Q: The target is a DUF2188 domain-containing protein from Sphingomonadaceae, with this sequence: MVEIIPFRPAALRSAGHRVDVHDFVRIWVVVVWRGRAVLSQREFPEREDAVTYAQQRACELECSLIHHPTCAGGGSH

The starting nanobody, numbered sequentially along its chain, is: QVQLQESGGGLVQAGGSLRLSCAASGSILENAIVDWDRQAPGKQRELVATILPLGRALYADSVKGRFTISRDNAKNTVYLQMNSLKPEDTAVYYCNAKRYDDDDEFRPYWGQGTQVTVSS

Predicted structure:
């Protein structure tokens, strides 16, 4: 039997919060997580507004900011 | 390895309707970002619809007004209602759920896909 004891940096453990930025091509969504729960979500038509908001929330919550890659898209025409 | 199971695919005539289901064991769809993707032969996989954790839905332009994504947390299931189907909608449809796990990792969960074939 193999036991794995994960080590996590303090920044990843601060209150269990995360701020994630998701890119849906023409809309950016900022989701604030606490553990597995979602505390809030907001949508932005401009990437830079989403990033600015996400940076502010991550600073307020003293937590990590995660940027997700652009969603795979066959929708451009 | 937790899996999602898509169902509800099949053969339908153009103009018809189908309802796809994405079911999971346990509560992994609660508080998840859930996507429906599709891939037709010889084409790139494309995002069709997304339901965000707090219930907002997003759609690809090619399906907007015809498809509706919804979540039923009591049944631990996400649905894709597909109306006014066109031959261009023929594809394998996949659901993907993304969320944080107890180890603080953001993880995708995938299904095997369900075939939708729309005949003219």
């Amino acid at each position: 039997m193999v036991e794995i004891i994960p080590f996590r940096p303090a920044a990843l453990r601060s209150a269990g919060h995360r701020v994630d930025v998701h890119d849906f091509v023409r809309i950016w969504v900022v989701v604030v997580w606490r553990g597995r729960a979602v505390l809030s979500q907001r949508e932005f038509p401009e990437r830079e507004d989403a990033v600015t908001y996400a940076q502010q929330r991550a600073c307020e919550l003293e937590c990590s900011l995660i940027h997700h890659p652009t969603c795979a898209g066959g929708g451009s025409h | 390895q937790v899996q999602l199971q898509e169902s509800g695919g099949g053969l339908v005539q153009a103009g018809g309707s189908l309802r796809l289901s994405c079911a999971a064991s346990g509560s992994i769809l609660e508080n998840a970002i859930v996507d429906w993707d599709r891939q037709a032969p010889g084409k790139q996989r494309e995002l069709v619809a997304t339901i965000l954790p707090l219930g907002r839905a997003l759609y690809a332009d090619s399906v907007k007004g015809r498809f509706t994504i919804s979540r039923d947390n009591a049944k631990n299931t996400v649905y894709l209602q597909m109306n006014s189907l066109k031959p261009e909608d023929t594809a394998v449809y996949y659901c993907n759920a993304k969320r944080y796990d107890d180890d603080d990792e953001f993880r995708p969960y995938w299904g095997q896909g369900t075939q939708v074939t729309v005949s003219s």

A: All structures and effects here come from computation, not from experiment.

Q: Are L54E and L58K together predicted to weaken binding?

A: Yes, greatly, and no reliable pose emerges. In the parent sequence, both CDR2 leucines touch the target: L54 at V38, S40 and Q41, and L58 at F24 and I27. Charges probably suit these partly hydrophobic patches poorly, though the two effects cannot be separated.

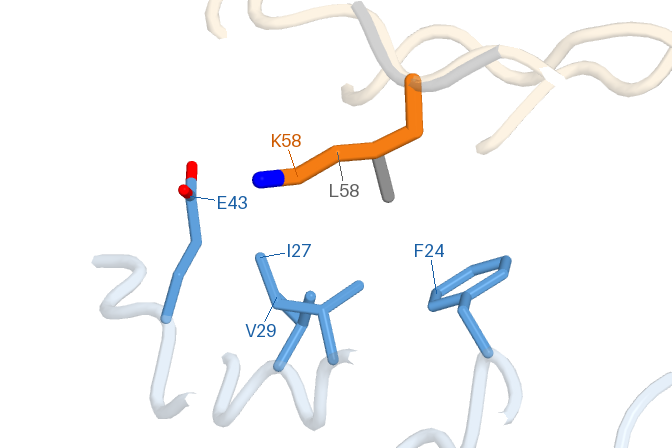
L58K overlaid on the parent pose near target F24, I27 and V29, with the old side chain gray, the new orange and target residues blue. Each close-up shows one of several predicted models, with close polar atoms joined by dashes; some don't hold up in repeat predictions, and the text doesn't count them.

Q: Is the P53T, D104H variant predicted to bind better, worse or the same as the parent sequence?

A: Worse. In CDR2, T53 keeps proline's contact with target V38, but neighbouring L54 loses target S40 and its backbone hydrogen bond to Q41. In CDR3, H104 trades a salt bridge with target R18 for contact with A15. Either mutation could be responsible.

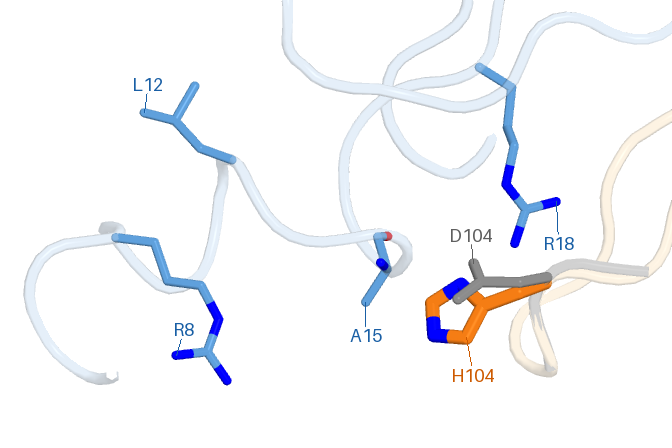
D104H near target A15 and R18.

Q: Do N31I and P53A make the modelled binder stickier?

A: No, far less sticky, with no dependable pose. N31 in CDR1 and P53 both lie against target V38 in the parent sequence. Losing a polar amide or a rigid ring may unsettle that region.

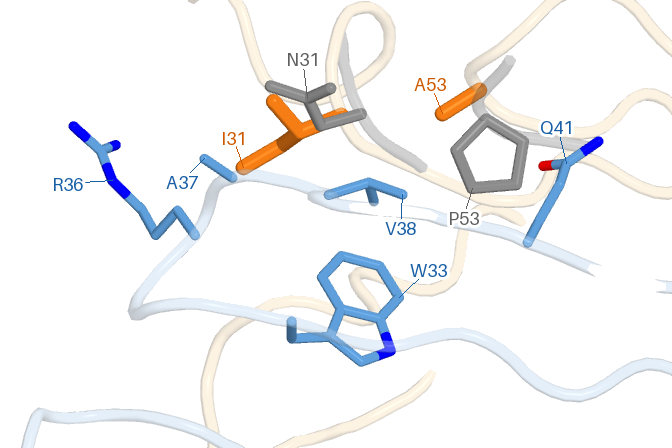
N31I and P53A overlaid on the parent pose near target R36, A37 and V38.

Q: Characterise the predicted binding outcome of P108S.

A: Essentially unchanged binding. Neither residue at this CDR3 position makes lasting contact with the target. Binder D102 gains packing against target R36, while binder F106 loses target W33. The starting design remains the parent sequence.

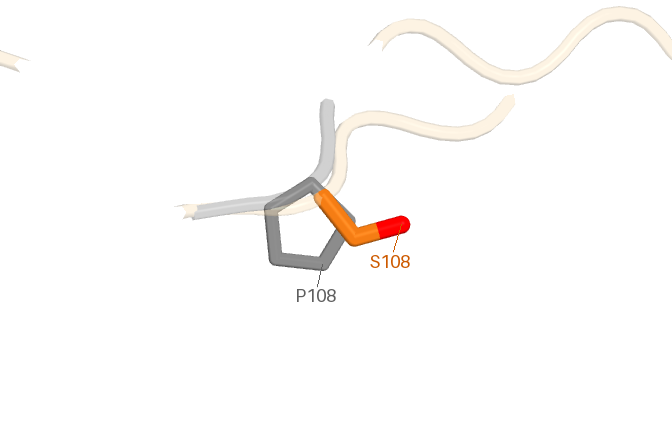
P108S, with no target residue close enough to draw.

Q: Is P53L expected to weaken binding?

A: Yes, and the pose becomes uncertain. Proline rests against target V38, and even hydrophobic leucine fails to substitute. Its ring may hold CDR2 in shape, which would also fit the threonine and alanine variants.

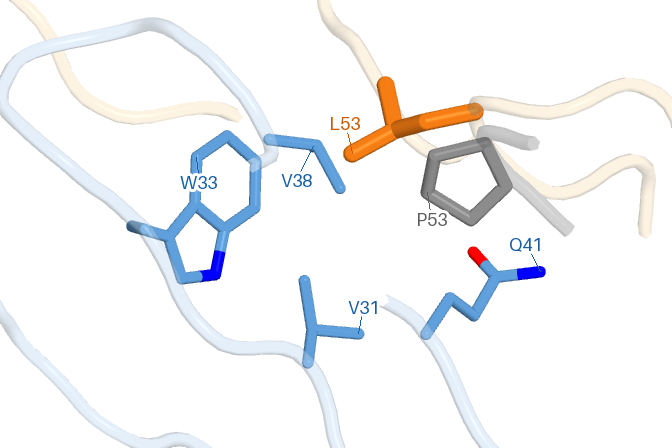
P53L near target W33, V38 and Q41.

Q: How does predicted binding of the T50F, D102Q variant compare with the parent sequence?

A: It is worse. F50 in CDR2 touches target F24, as threonine does, while Q102 in CDR3 rests against target R36 without aspartate's salt bridge. The pose shifts, perhaps to accommodate the bulky ring, but neither mutation is isolated.

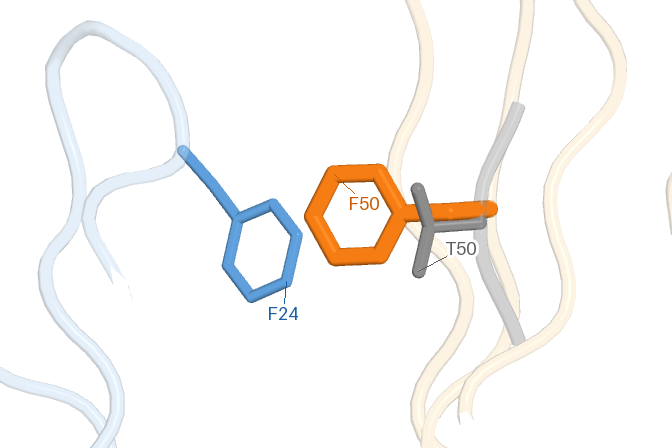
T50F beside target F24.

Q: Does L54F make the binder stickier in the predictions?

A: No, less sticky. Phenylalanine keeps target V38, S40 and Q41 and adds L39, but the backbone hydrogen bond to Q41 disappears. The larger ring may push the binder's backbone out of register with this strand.

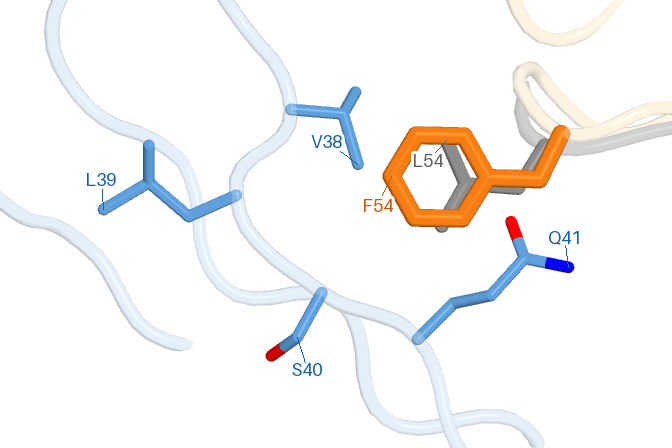
L54F along target V38, L39, S40 and Q41.

Q: What is the computed binding outcome of Y100H?

A: Binding is about unchanged. Like tyrosine, histidine at this CDR3 position lies against target R18, D20 and W33 and hydrogen-bonds to D20. Either polar aromatic ring seems to serve. The parent sequence keeps Y100.

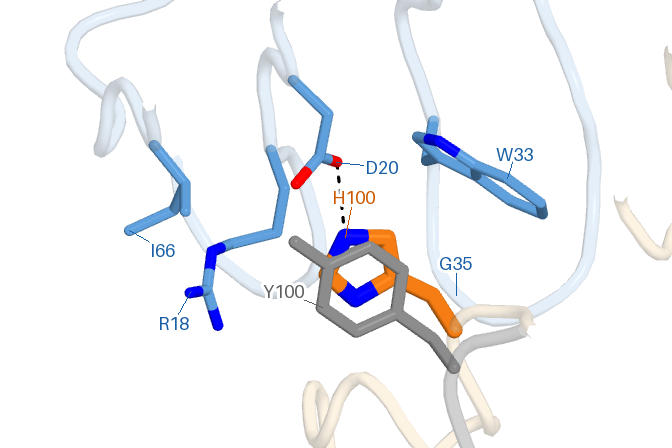
Y100H among target R18, D20 and W33.

Q: Does I33F weaken predicted binding?

A: No, it strengthens it. Isoleucine in CDR1 touches only target H22, whereas phenylalanine also reaches F24 and V31, probably filling spare room on this aromatic, hydrophobic surface. Binder N31 gains a hydrogen bond to the backbone of target V38, and binder L52 reaches target E43. I33F joins the parent sequence.

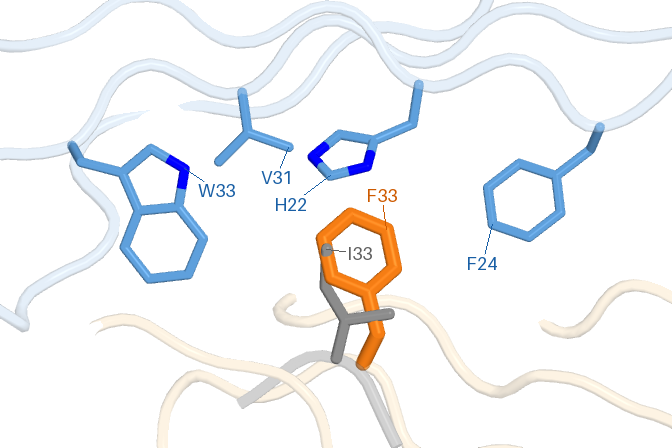
I33F among target H22, F24 and V31.

Q: Is D102L predicted to bind better, worse or the same?

A: About the same. Leucine exchanges the salt bridge with target R36 for packing against it. The charge pair appears dispensable, which casts suspicion on T50F in the earlier T50F, D102Q variant. D102 stays.

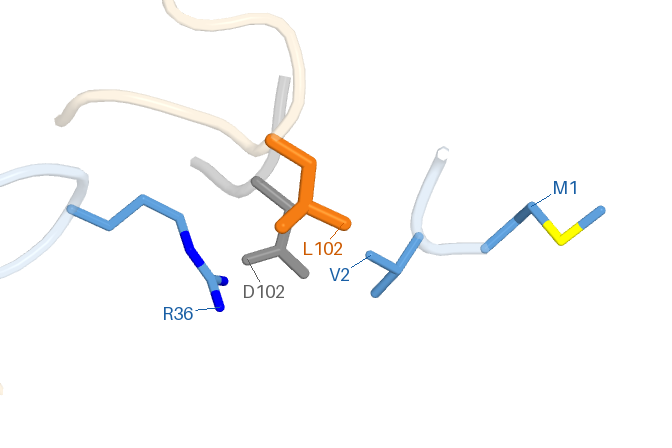
D102L beside target R36.

Q: Is F106I expected to make the binder stickier?

A: No, far less sticky, and no convincing pose is found. F106 in CDR3 sits against target H22 and H68. Shorter, branched isoleucine presumably cannot reproduce a flat ring's fit against these histidines.

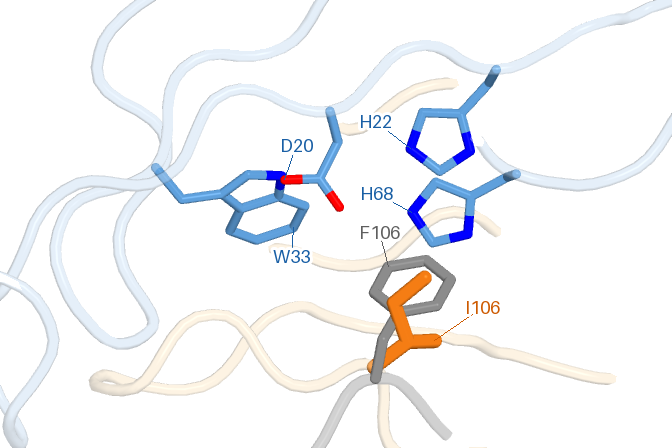
F106I overlaid on the parent pose near target H22, W33 and H68.

Q: Characterise the modelled binding outcome of D101S.

A: Essentially unchanged binding. This CDR3 aspartate has no consistent target partner, and serine only grazes target R36, so little seems at stake. The mutation is not kept.

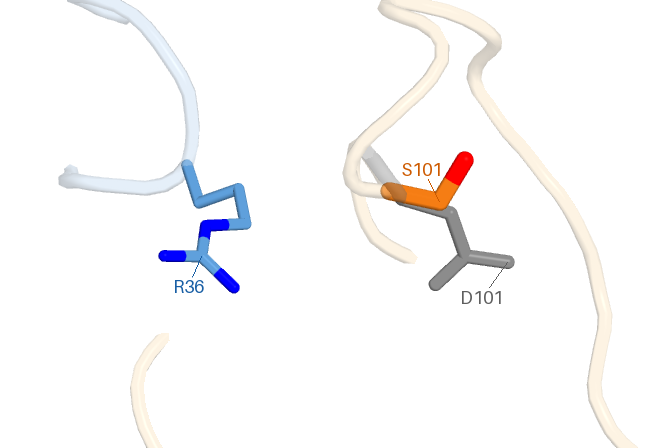
D101S near target R36.

Q: Is D104L predicted to weaken binding?

A: No, it strengthens it. Leucine gives up the salt bridge to target R18 and settles against G35. An exposed salt bridge often contributes little because water competes for both charges, so covering the glycine may be worth more. The lost bridge is thus a doubtful explanation for the P53T, D104H result. D104L is carried forward.

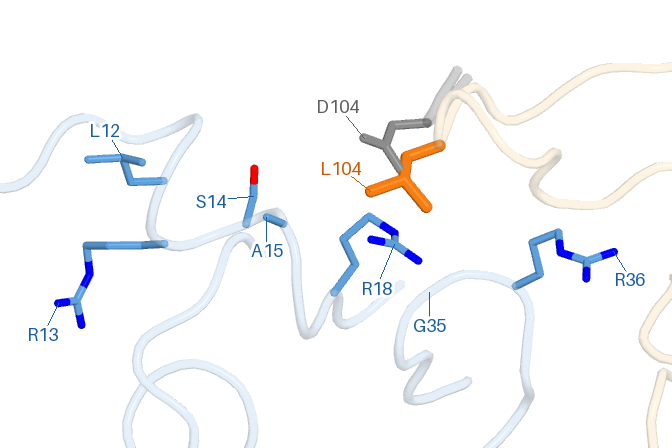
D104L near target R18, G35 and R36.

Q: Is the R99Y, Y100P variant expected to bind better, worse or the same as this parent sequence?

A: Worse. In CDR3, Y99 replaces a like-charge encounter with target R36 with packing, which looks helpful. However, P100 loses target D20 and its hydrogen bond, retaining only R18 and W33. The pose shifts, and binder N31 loses its hydrogen bond to target V38. Proline is a plausible culprit, though neither mutation appears alone.

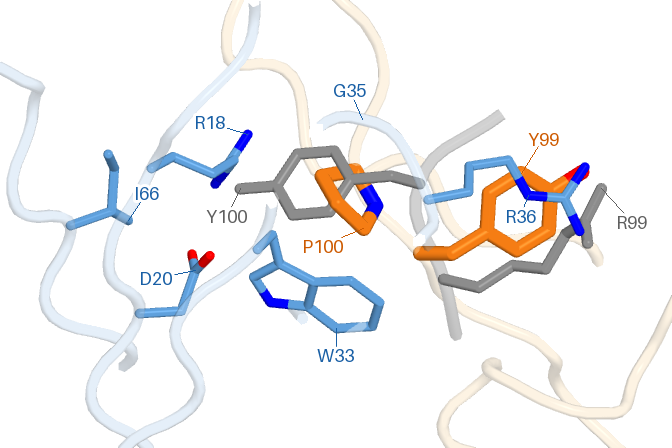
R99Y and Y100P near target R18, D20, W33 and R36.

Q: Do L58I and K98R make the modelled binder stickier?

A: Yes, stickier. I58 keeps leucine's contacts with target F24 and I27. In CDR3, lysine only brushes target C71, while R98 also brushes H22 and F24. Binder Y100 gains contact with target R36. These small differences do not clearly explain the gain or assign it to either mutation. Both enter the parent sequence.

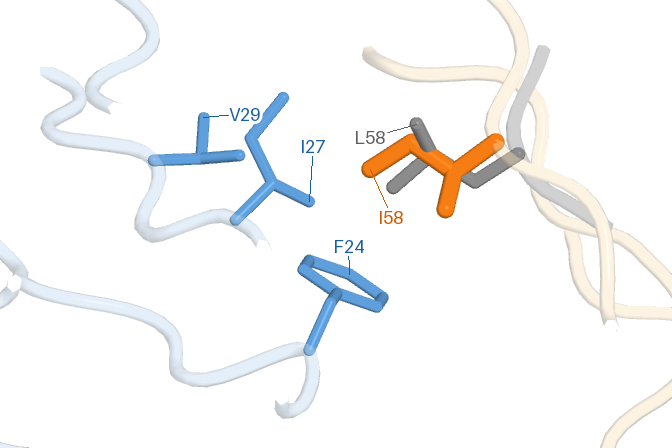
L58I beside target F24, I27 and V29.

Q: What is the predicted binding outcome of L104I with F106L?

A: Impaired binding. I104 leaves target G35 and only skims R18. L106 keeps target H68 but loses H22 and W33, both of which phenylalanine touches in the parent sequence. The outcome echoes F106I, suggesting that the ring matters, though L104I may contribute.

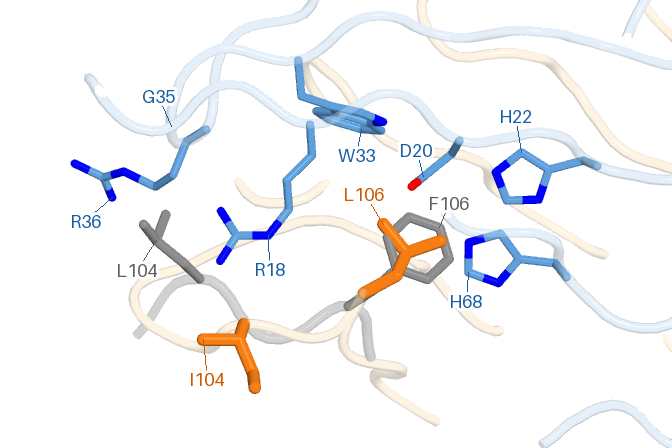
L104I and F106L near target H22, W33, G35 and H68.

Q: Which design comes out best overall?

A: The one carrying I33F, L58I, K98R and D104L. It has a confidently modelled interface and is predicted to bind far better than the start: QVQLQESGGGLVQAGGSLRLSCAASGSILENAFVDWDRQAPGKQRELVATILPLGRAIYADSVKGRFTISRDNAKNTVYLQMNSLKPEDTAVYYCNARRYDDDLEFRPYWGQGTQVTVSS

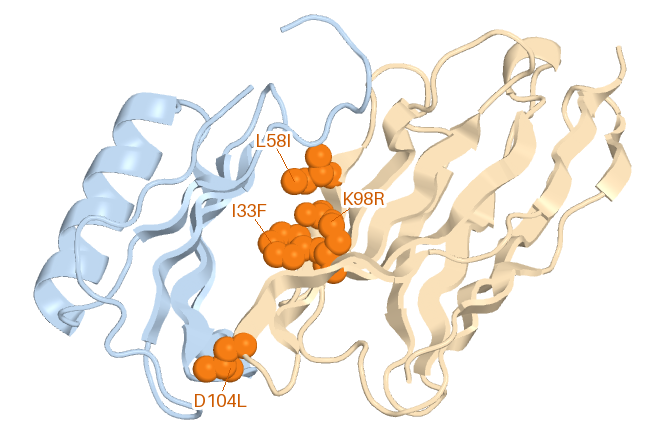
The final complex, with the target pale blue, the binder pale orange and side chains that differ from the start as orange spheres.

Q: What does this target want from a binder?

A: The predictions favor aromatic and hydrophobic coverage of its strands. Phenylalanine suits binder position 33, against target H22, F24 and V31, and position 106, against H22, W33 and H68. Position 100 takes a ring that can hydrogen-bond to target D20, either tyrosine or histidine. Leucine at 104 covers target G35.

In CDR2, they favor proline at 53, leucine at 54 with its backbone bond to target Q41, and an aliphatic residue at 58 against target F24 and I27, with I58 supported only alongside R98. Binder N31 supplies a hydrogen bond to the backbone of target V38. Binder R56 and D61 pair with target E43 and R26, but their importance is untested. Positions 101, 102 and 108 tolerate the single mutations tried.

The predictions argue against replacing P53, putting a bulky ring at 54 or removing the ring at 106. Less certainly, since the evidence comes from paired mutations, they disfavor charges at 54 and 58, bulk at 50 and proline at 100.